The binder, a nanobody, covers a patch of a bacterial ParB-like nuclease family protein where helices and loops present aromatic side chains among charged ones. All structures and binding outcomes here are computed, not measured.

Target: MRVLGASSEDEMVACFLRGELASRRFGPKLRSHLAVGEERLLARPDLADEGANRARRALLAATRGYGENRDLFENFPTGVTWIRALLSNEEASGVRYIDYSYWIELSGGSRRPTDAAKRIRAGLRAFEVPNEPFLEAADARSGFPPLILVGERRDELVCLEGNLRLTAYALAGFPADIECLVGTAPAMRRWAR

Starting nanobody: EVQLLESGGGLVQAGDSLRLSCAASGRTFFKNVMGWFRQAPGKEREFVAAIIDFDGITYYADSVKGRFTISRDNAKNTVYLQMNSLKPEDTAIYYCAAVVYTKSTSNGKRVKYIYWGQGTQVTVSS

Co-folded model of the target and the binder:
Amino acid sequence: MRVLGASSEDEMVACFLRGELASRRFGPKLRSHLAVGEERLLARPDLADEGANRARRALLAATRGYGENRDLFENFPTGVTWIRALLSNEEASGVRYIDYSYWIELSGGSRRPTDAAKRIRAGLRAFEVPNEPFLEAADARSGFPPLILVGERRDELVCLEGNLRLTAYALAGFPADIECLVGTAPAMRRWAR
Amino acid sequence: EVQLLESGGGLVQAGDSLRLSCAASGRTFFKNVMGWFRQAPGKEREFVAAIIDFDGITYYADSVKGRFTISRDNAKNTVYLQMNSLKPEDTAIYYCAAVVYTKSTSNGKRVKYIYWGQGTQVTVSS
């Protein structure tokens, strides 16, 4: 991978929430936790503003269990080292989905986006969930936010946020280098299995 | 290793509401697709509703759309079925189900298991 620079946990939190704000399914839930005018916390985050950083952490805690050892962030380690990077198509094809039953079923057990793409092209569905969102995303590939990837090491990564976008990239044949935030920690093995 | 325990069934009148609960044991609850099925006397078990771990998307059988709502509370490891505007045709034993994948140690692939609760009776009189 090509390292673009250092990042931070607060940049990861901001990036996560911004991606969710655009989601048809999670966006309304996220907005229900926002006070009037708080959308600005997510659209143009100021990472130097510690009050805003605390607000974003609290929002991710409320919606996804961040910092509370529950839900998506159960067994998520502290002390994660974050970088901003570009992944090649070969590296991105090696990223695995999160260890959730939907993504396991979609990929036929492998958690590999290339296997999921093959199954989607064959008309197979996980739990009867429509695949149109993946196909639409694959057609409209510009403007995707960075993927959020985690692992014990940089060469064994699991997608924390952006599994839909990862699938869209796979459907398109990984046509370009992919911007990501990469978080590593020794204890990440407990989360990124 | 997932145990599911349904509760909240009973005898009600047509038009009434009832809320079923399914308490799950185990630490994989939030990662699992959860659902409700039902079996009326002399009929096969049929799908009622599901909630997907990805996005929390919900799906319903046509016969219950607009009347039933599936939800879950991950803090309590519990999934709910809110049943409104009940009809005599809704009379059945209601079963909670969980789809769980367990990692194979030999090849790294996941093996699918479906766990069922014991069922709770819902009876709707006219």

Numbering is sequential along each chain, not by an antibody scheme, and residues belong to the binder unless marked as the target's. Each trial modifies the parent, the best design so far.

The I52→R/D53→K change is predicted to hurt binding badly. In the parent's CDR2, I52 rests on target Y102 and V129, and D53 hydrogen-bonds to the backbone of target S101 and Y102. Two long, positive side chains probably fit poorly here, though the variant cannot be placed reliably. The parent stays.

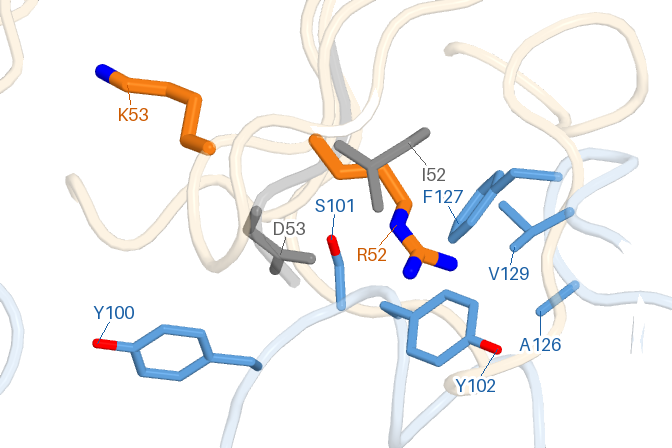
I52→R/D53→K near target Y100, S101, Y102 and V129, with old side chains gray, new ones orange and target residues blue. Throughout, dashed lines are the polar contacts of just the one model drawn; the description keeps to bonds found in a majority of the models.

Predicted binding strength for F30→M/D55→Q/Y101→K/K112→E is lower than for the parent. F30 and D55 lie against target Y100 and F26 respectively, while in CDR3, Y101 hydrogen-bonds to target E105 and K112 forms a salt bridge with it. Reversing that lysine's charge plausibly brings repulsion, but the pose is uncertain. None of the four is kept.

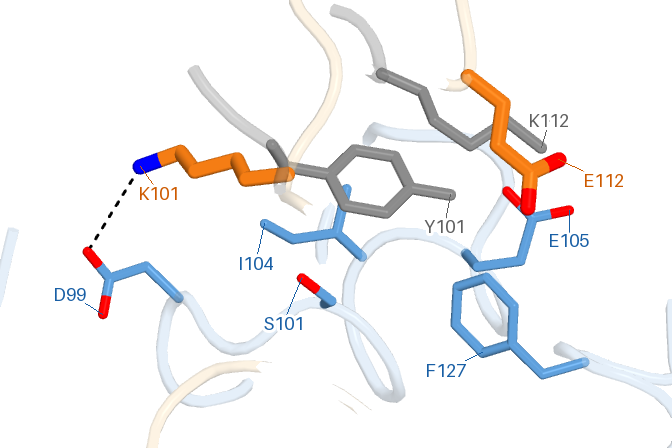
Y101→K/K112→E near target S101, I104 and E105.

Modelled binding after I52→P/D55→E/I57→Y/V111→I is stronger. In CDR2, proline keeps target V129 but releases Y102, residue 55 leaves target F26 and only grazes S23 to R25, and residue 57 shifts from target R25 to R24. CDR3 residue 111 makes no lasting contact either way. K31 is no longer near the like-charged target R193, but the contacts do not clearly explain the gain. This variant becomes the parent.

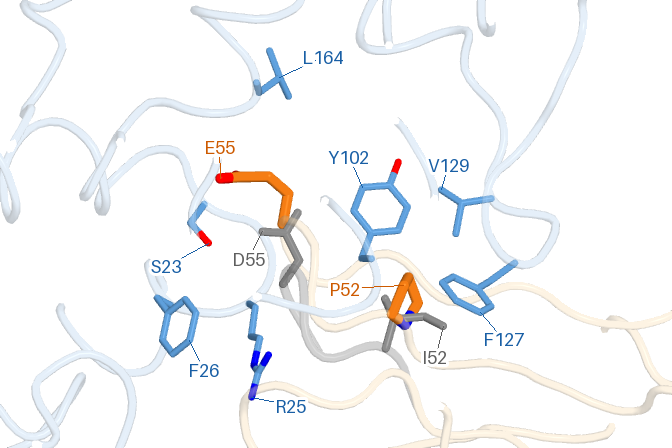
I52→P/D55→E near target S23, R25, F26, Y102 and V129.

The D53→G/F54→G variant is expected to bind far more strongly than the parent. D53 by now only brushes target Y100, while F54 sits against target Y102, W103 and F134. With both side chains gone, the backbones of P52 and G54 hydrogen-bond to target R25. E55 now bonds to target W103 and the backbone of G162 to L164, and Y57 lies on target P133, F134 and L164. Glycine's small size and flexibility seem to let CDR2 settle into a new fit. Both substitutions carry forward.

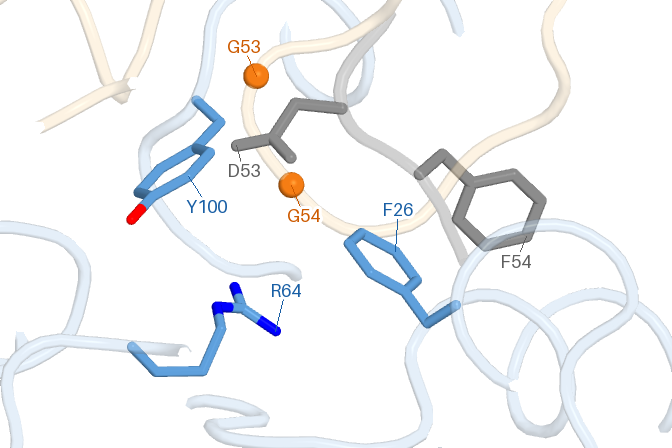
D53→G/F54→G near target F26, R64 and Y100.

For F30→R/K103→R, the prediction is that binding is about flat. In CDR1, F30 contacts target D71, E74 and Y100. Arginine gives up the tyrosine but gains a salt bridge to target E74 and a hydrogen bond to the backbone of D71, while V33 loses its bond to target S101. These may cancel out. Residue 103 of CDR3 has no stable contact in either form, and the parent is unchanged.

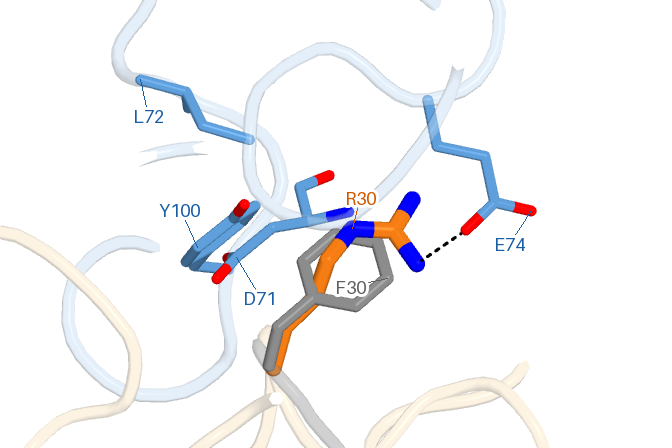
F30→R near target D71, E74 and Y100.

The V33→P/P52→I/E55→D/Y57→M mutant looks like a large step backward in the prediction. No dependable pose emerges. Proline lacks the backbone NH that V33 may use to bond to target S101, and aspartate may be too short for E55's network around target N163. The rings of P52 and Y57, against target Y102 and F134 respectively, also go. The set is dropped.

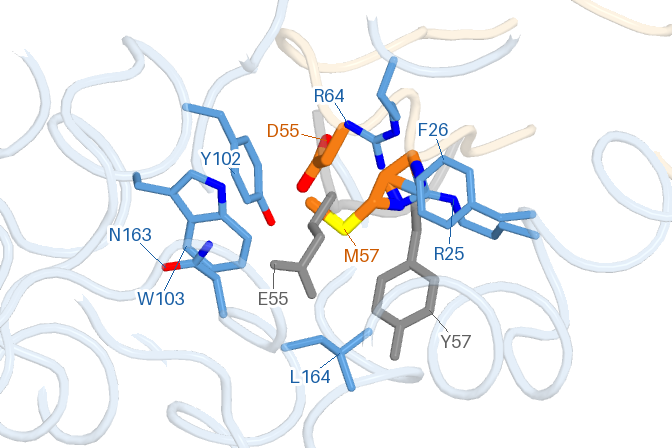
E55→D/Y57→M near target W103, N163 and L164.

The K31→E/P52→V/Y57→K/R110→F change is computed to hurt binding severely. It reverses a charge beside target Y100, replaces the proline on target Y102, puts lysine where Y57 meets a hydrophobic patch, and removes a CDR3 salt bridge to target D99. Without a trustworthy pose, no single cause stands out. The parent remains.

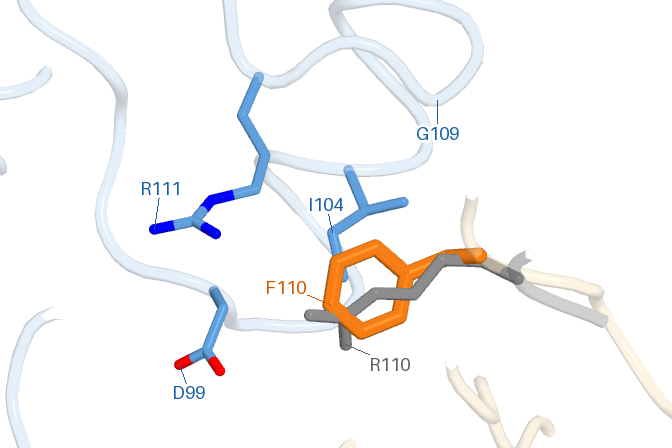
R110→F near target D99, I104, G109 and R111.

Predicted binding strength for M34→L/I51→H falls below the parent's. Residue 34 of CDR1 stays clear of the target. At the start of CDR2, histidine swaps I51's packing against target R25 for a hydrogen bond. However, P52 loses its bond to target R25, E55 its bond to target W103, and Y57 its contact with target F134, suggesting that the loop is displaced. Neither substitution is kept.

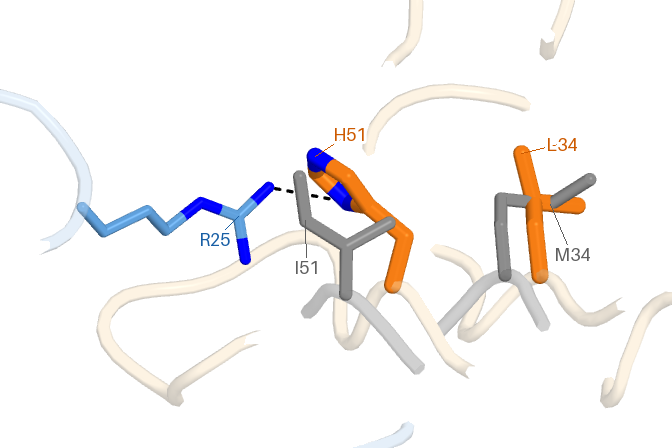
M34→L/I51→H, with target R25.

Modelled binding after G53→L/T58→I/Y101→F/R110→Y is much weaker. Leucine adds no firm contact, and I58 and I51 both lose target R25. Lacking the hydroxyl, F101 no longer bonds to target E105 and lies on target Y102 and F127 instead. Y110 loses target D99 and I104, and backbone bonds from K31 and V33 to target S101 break. All three loops appear disturbed, and the parent stands.

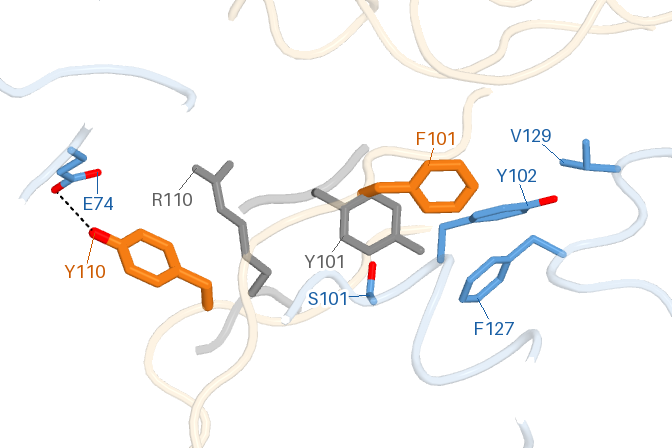
Y101→F/R110→Y near target S101, Y102 and F127.

The N32→L/E55→G variant is expected to bind far more weakly than the parent. N32 in CDR1 hardly reaches target S101, whereas E55 is extensively hydrogen-bonded around target N163. Losing that carboxylate is the likelier cause, although the pose is unresolved. The pair is discarded.

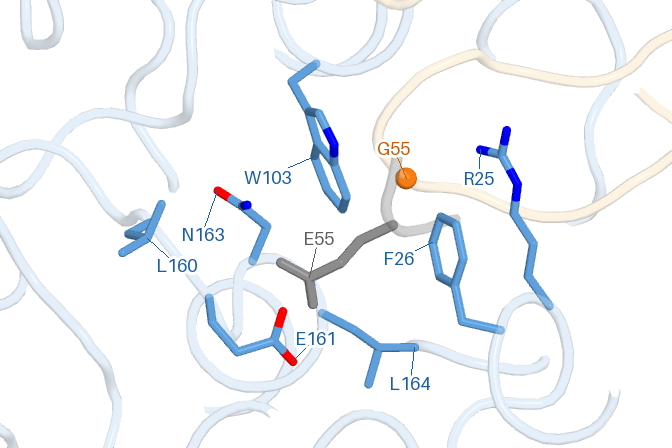
E55→G near target W103, E161, N163 and L164.

For T105→P/R110→I, the prediction is that binding is up. In CDR3, residue 105 has no persistent contact before or after. Isoleucine gives up R110's salt bridge to target D99 and only skims target I104 and G109, but it also removes a positive charge beside target R111. K31 takes over the salt bridge, while it and V33 each lose a bond to target S101. Less repulsion or a stiffer loop could account for the gain. This is the new parent.

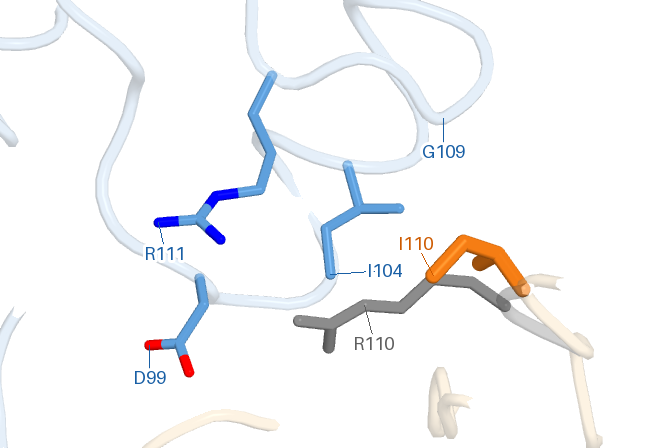
R110→I near target D99, I104, G109 and R111.

The G54→Y/E55→V mutant looks, as modelled, like a major setback. Tyrosine rests on target F26 and W103 but loses G54's backbone bond to target R25. Valine cannot reproduce E55's hydrogen bonds and merely brushes target R25 and F26. V33, I51 and Y57 lose contacts too, so the new aromatic packing seems poor compensation. The parent is retained.

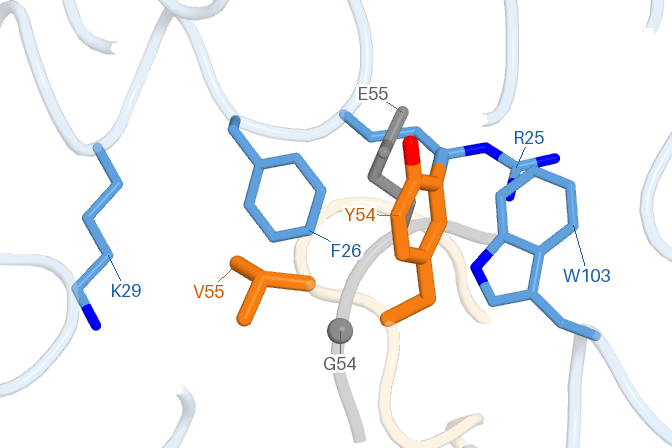
G54→Y/E55→V near target R25, F26 and W103.

The F30→L/G56→L change is predicted to hurt binding greatly. L30 keeps target D71 and Y100 but loses E74. L56 trades glycine's backbone bond to target R25 for contact with W103, while E55 loses its bonds to target W103 and L164. The added bulk in CDR2 may push E55 out of place. Neither carries forward.

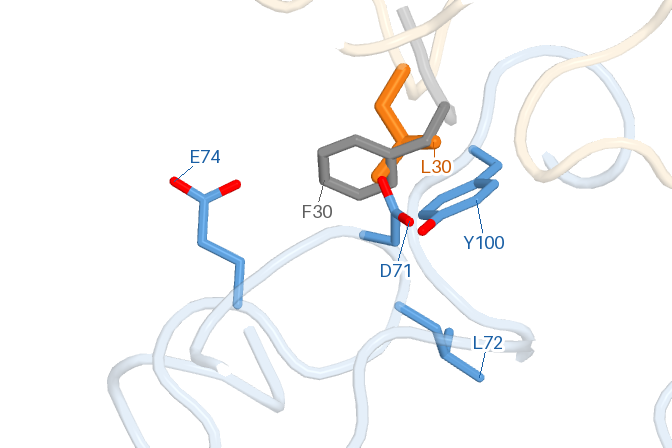
F30→L near target D71, E74 and Y100.

Computed binding strength for R27→P/K31→E/N32→F/Y59→L is far lower than for the parent. In CDR1, R27 and K31 form salt bridges with target E74 and D99, and in CDR2, Y59 covers target E128 to P130. Removing both positive charges and adding a negative one probably suits this acidic edge poorly, though no reliable pose confirms it. The parent stays.

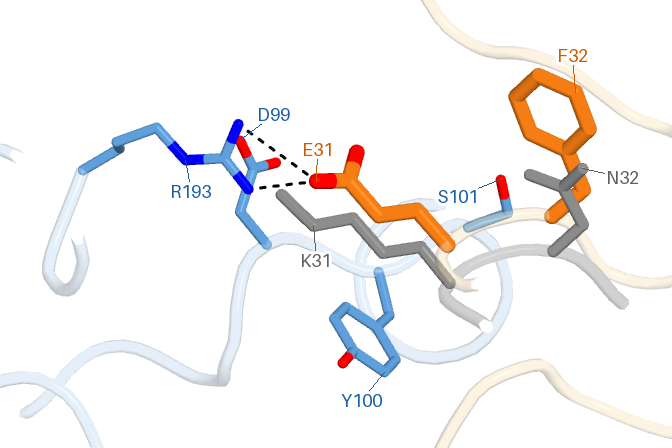
K31→E/N32→F near target D99, Y100 and S101.

Predicted binding after G54→E/Y59→V is weaker. E54 gains a salt bridge to target R64 and contacts with F26 and Y100, but gives up the backbone bond to target R25. E55 loses its bonds to target W103 and G162, and the shorter V59 no longer reaches target P130. The new ion pair apparently does not repay these losses, and the pair is dropped.

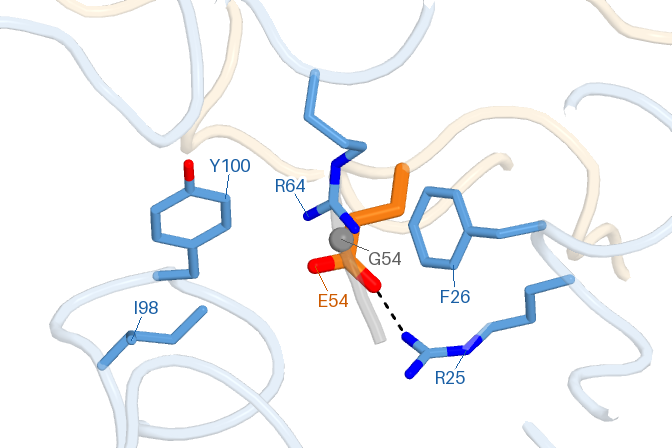
G54→E near target R25, F26, R64 and Y100.

The best design overall carries I52→P/D53→G/F54→G/D55→E/I57→Y/T105→P/R110→I/V111→I. It has a confidently modelled interface and is predicted to bind far better than the start.

Final nanobody: EVQLLESGGGLVQAGDSLRLSCAASGRTFFKNVMGWFRQAPGKEREFVAAIPGGEGYTYYADSVKGRFTISRDNAKNTVYLQMNSLKPEDTAIYYCAAVVYTKSPSNGKIIKYIYWGQGTQVTVSS

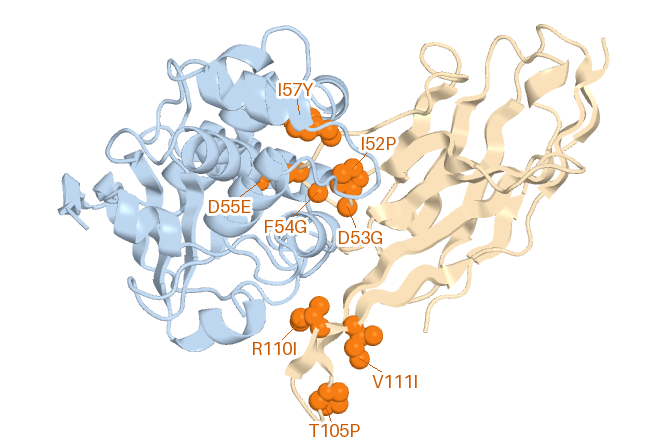
The whole final complex, with the target pale blue, the binder pale orange and side chains that differ from the start as orange spheres.

Substitutions always come in groups, so preferences at single positions are inferences. The predictions favor a compact CDR2, with proline at 52 and glycines at 53, 54 and 56, whose backbone can bond to target R25 while I51 and T58 flank it. They favor glutamate at 55 for the backbone of target G162 to L164, and tyrosines at 57 and 59 for the surfaces around target F134 and V129.

Elsewhere, they favor positive side chains at 27, 31 and 112, facing target E74, D99 and E105, and a tyrosine at 101 whose hydroxyl reaches target E105. Small hydrophobic residues at 33 and 99 sit against target F127. Position 30 appears to accept phenylalanine or arginine, and 110 need not be charged. The predictions disfavor bulk at the CDR2 glycines, a shorter residue at 55, and negative charges facing the target's acidic residues.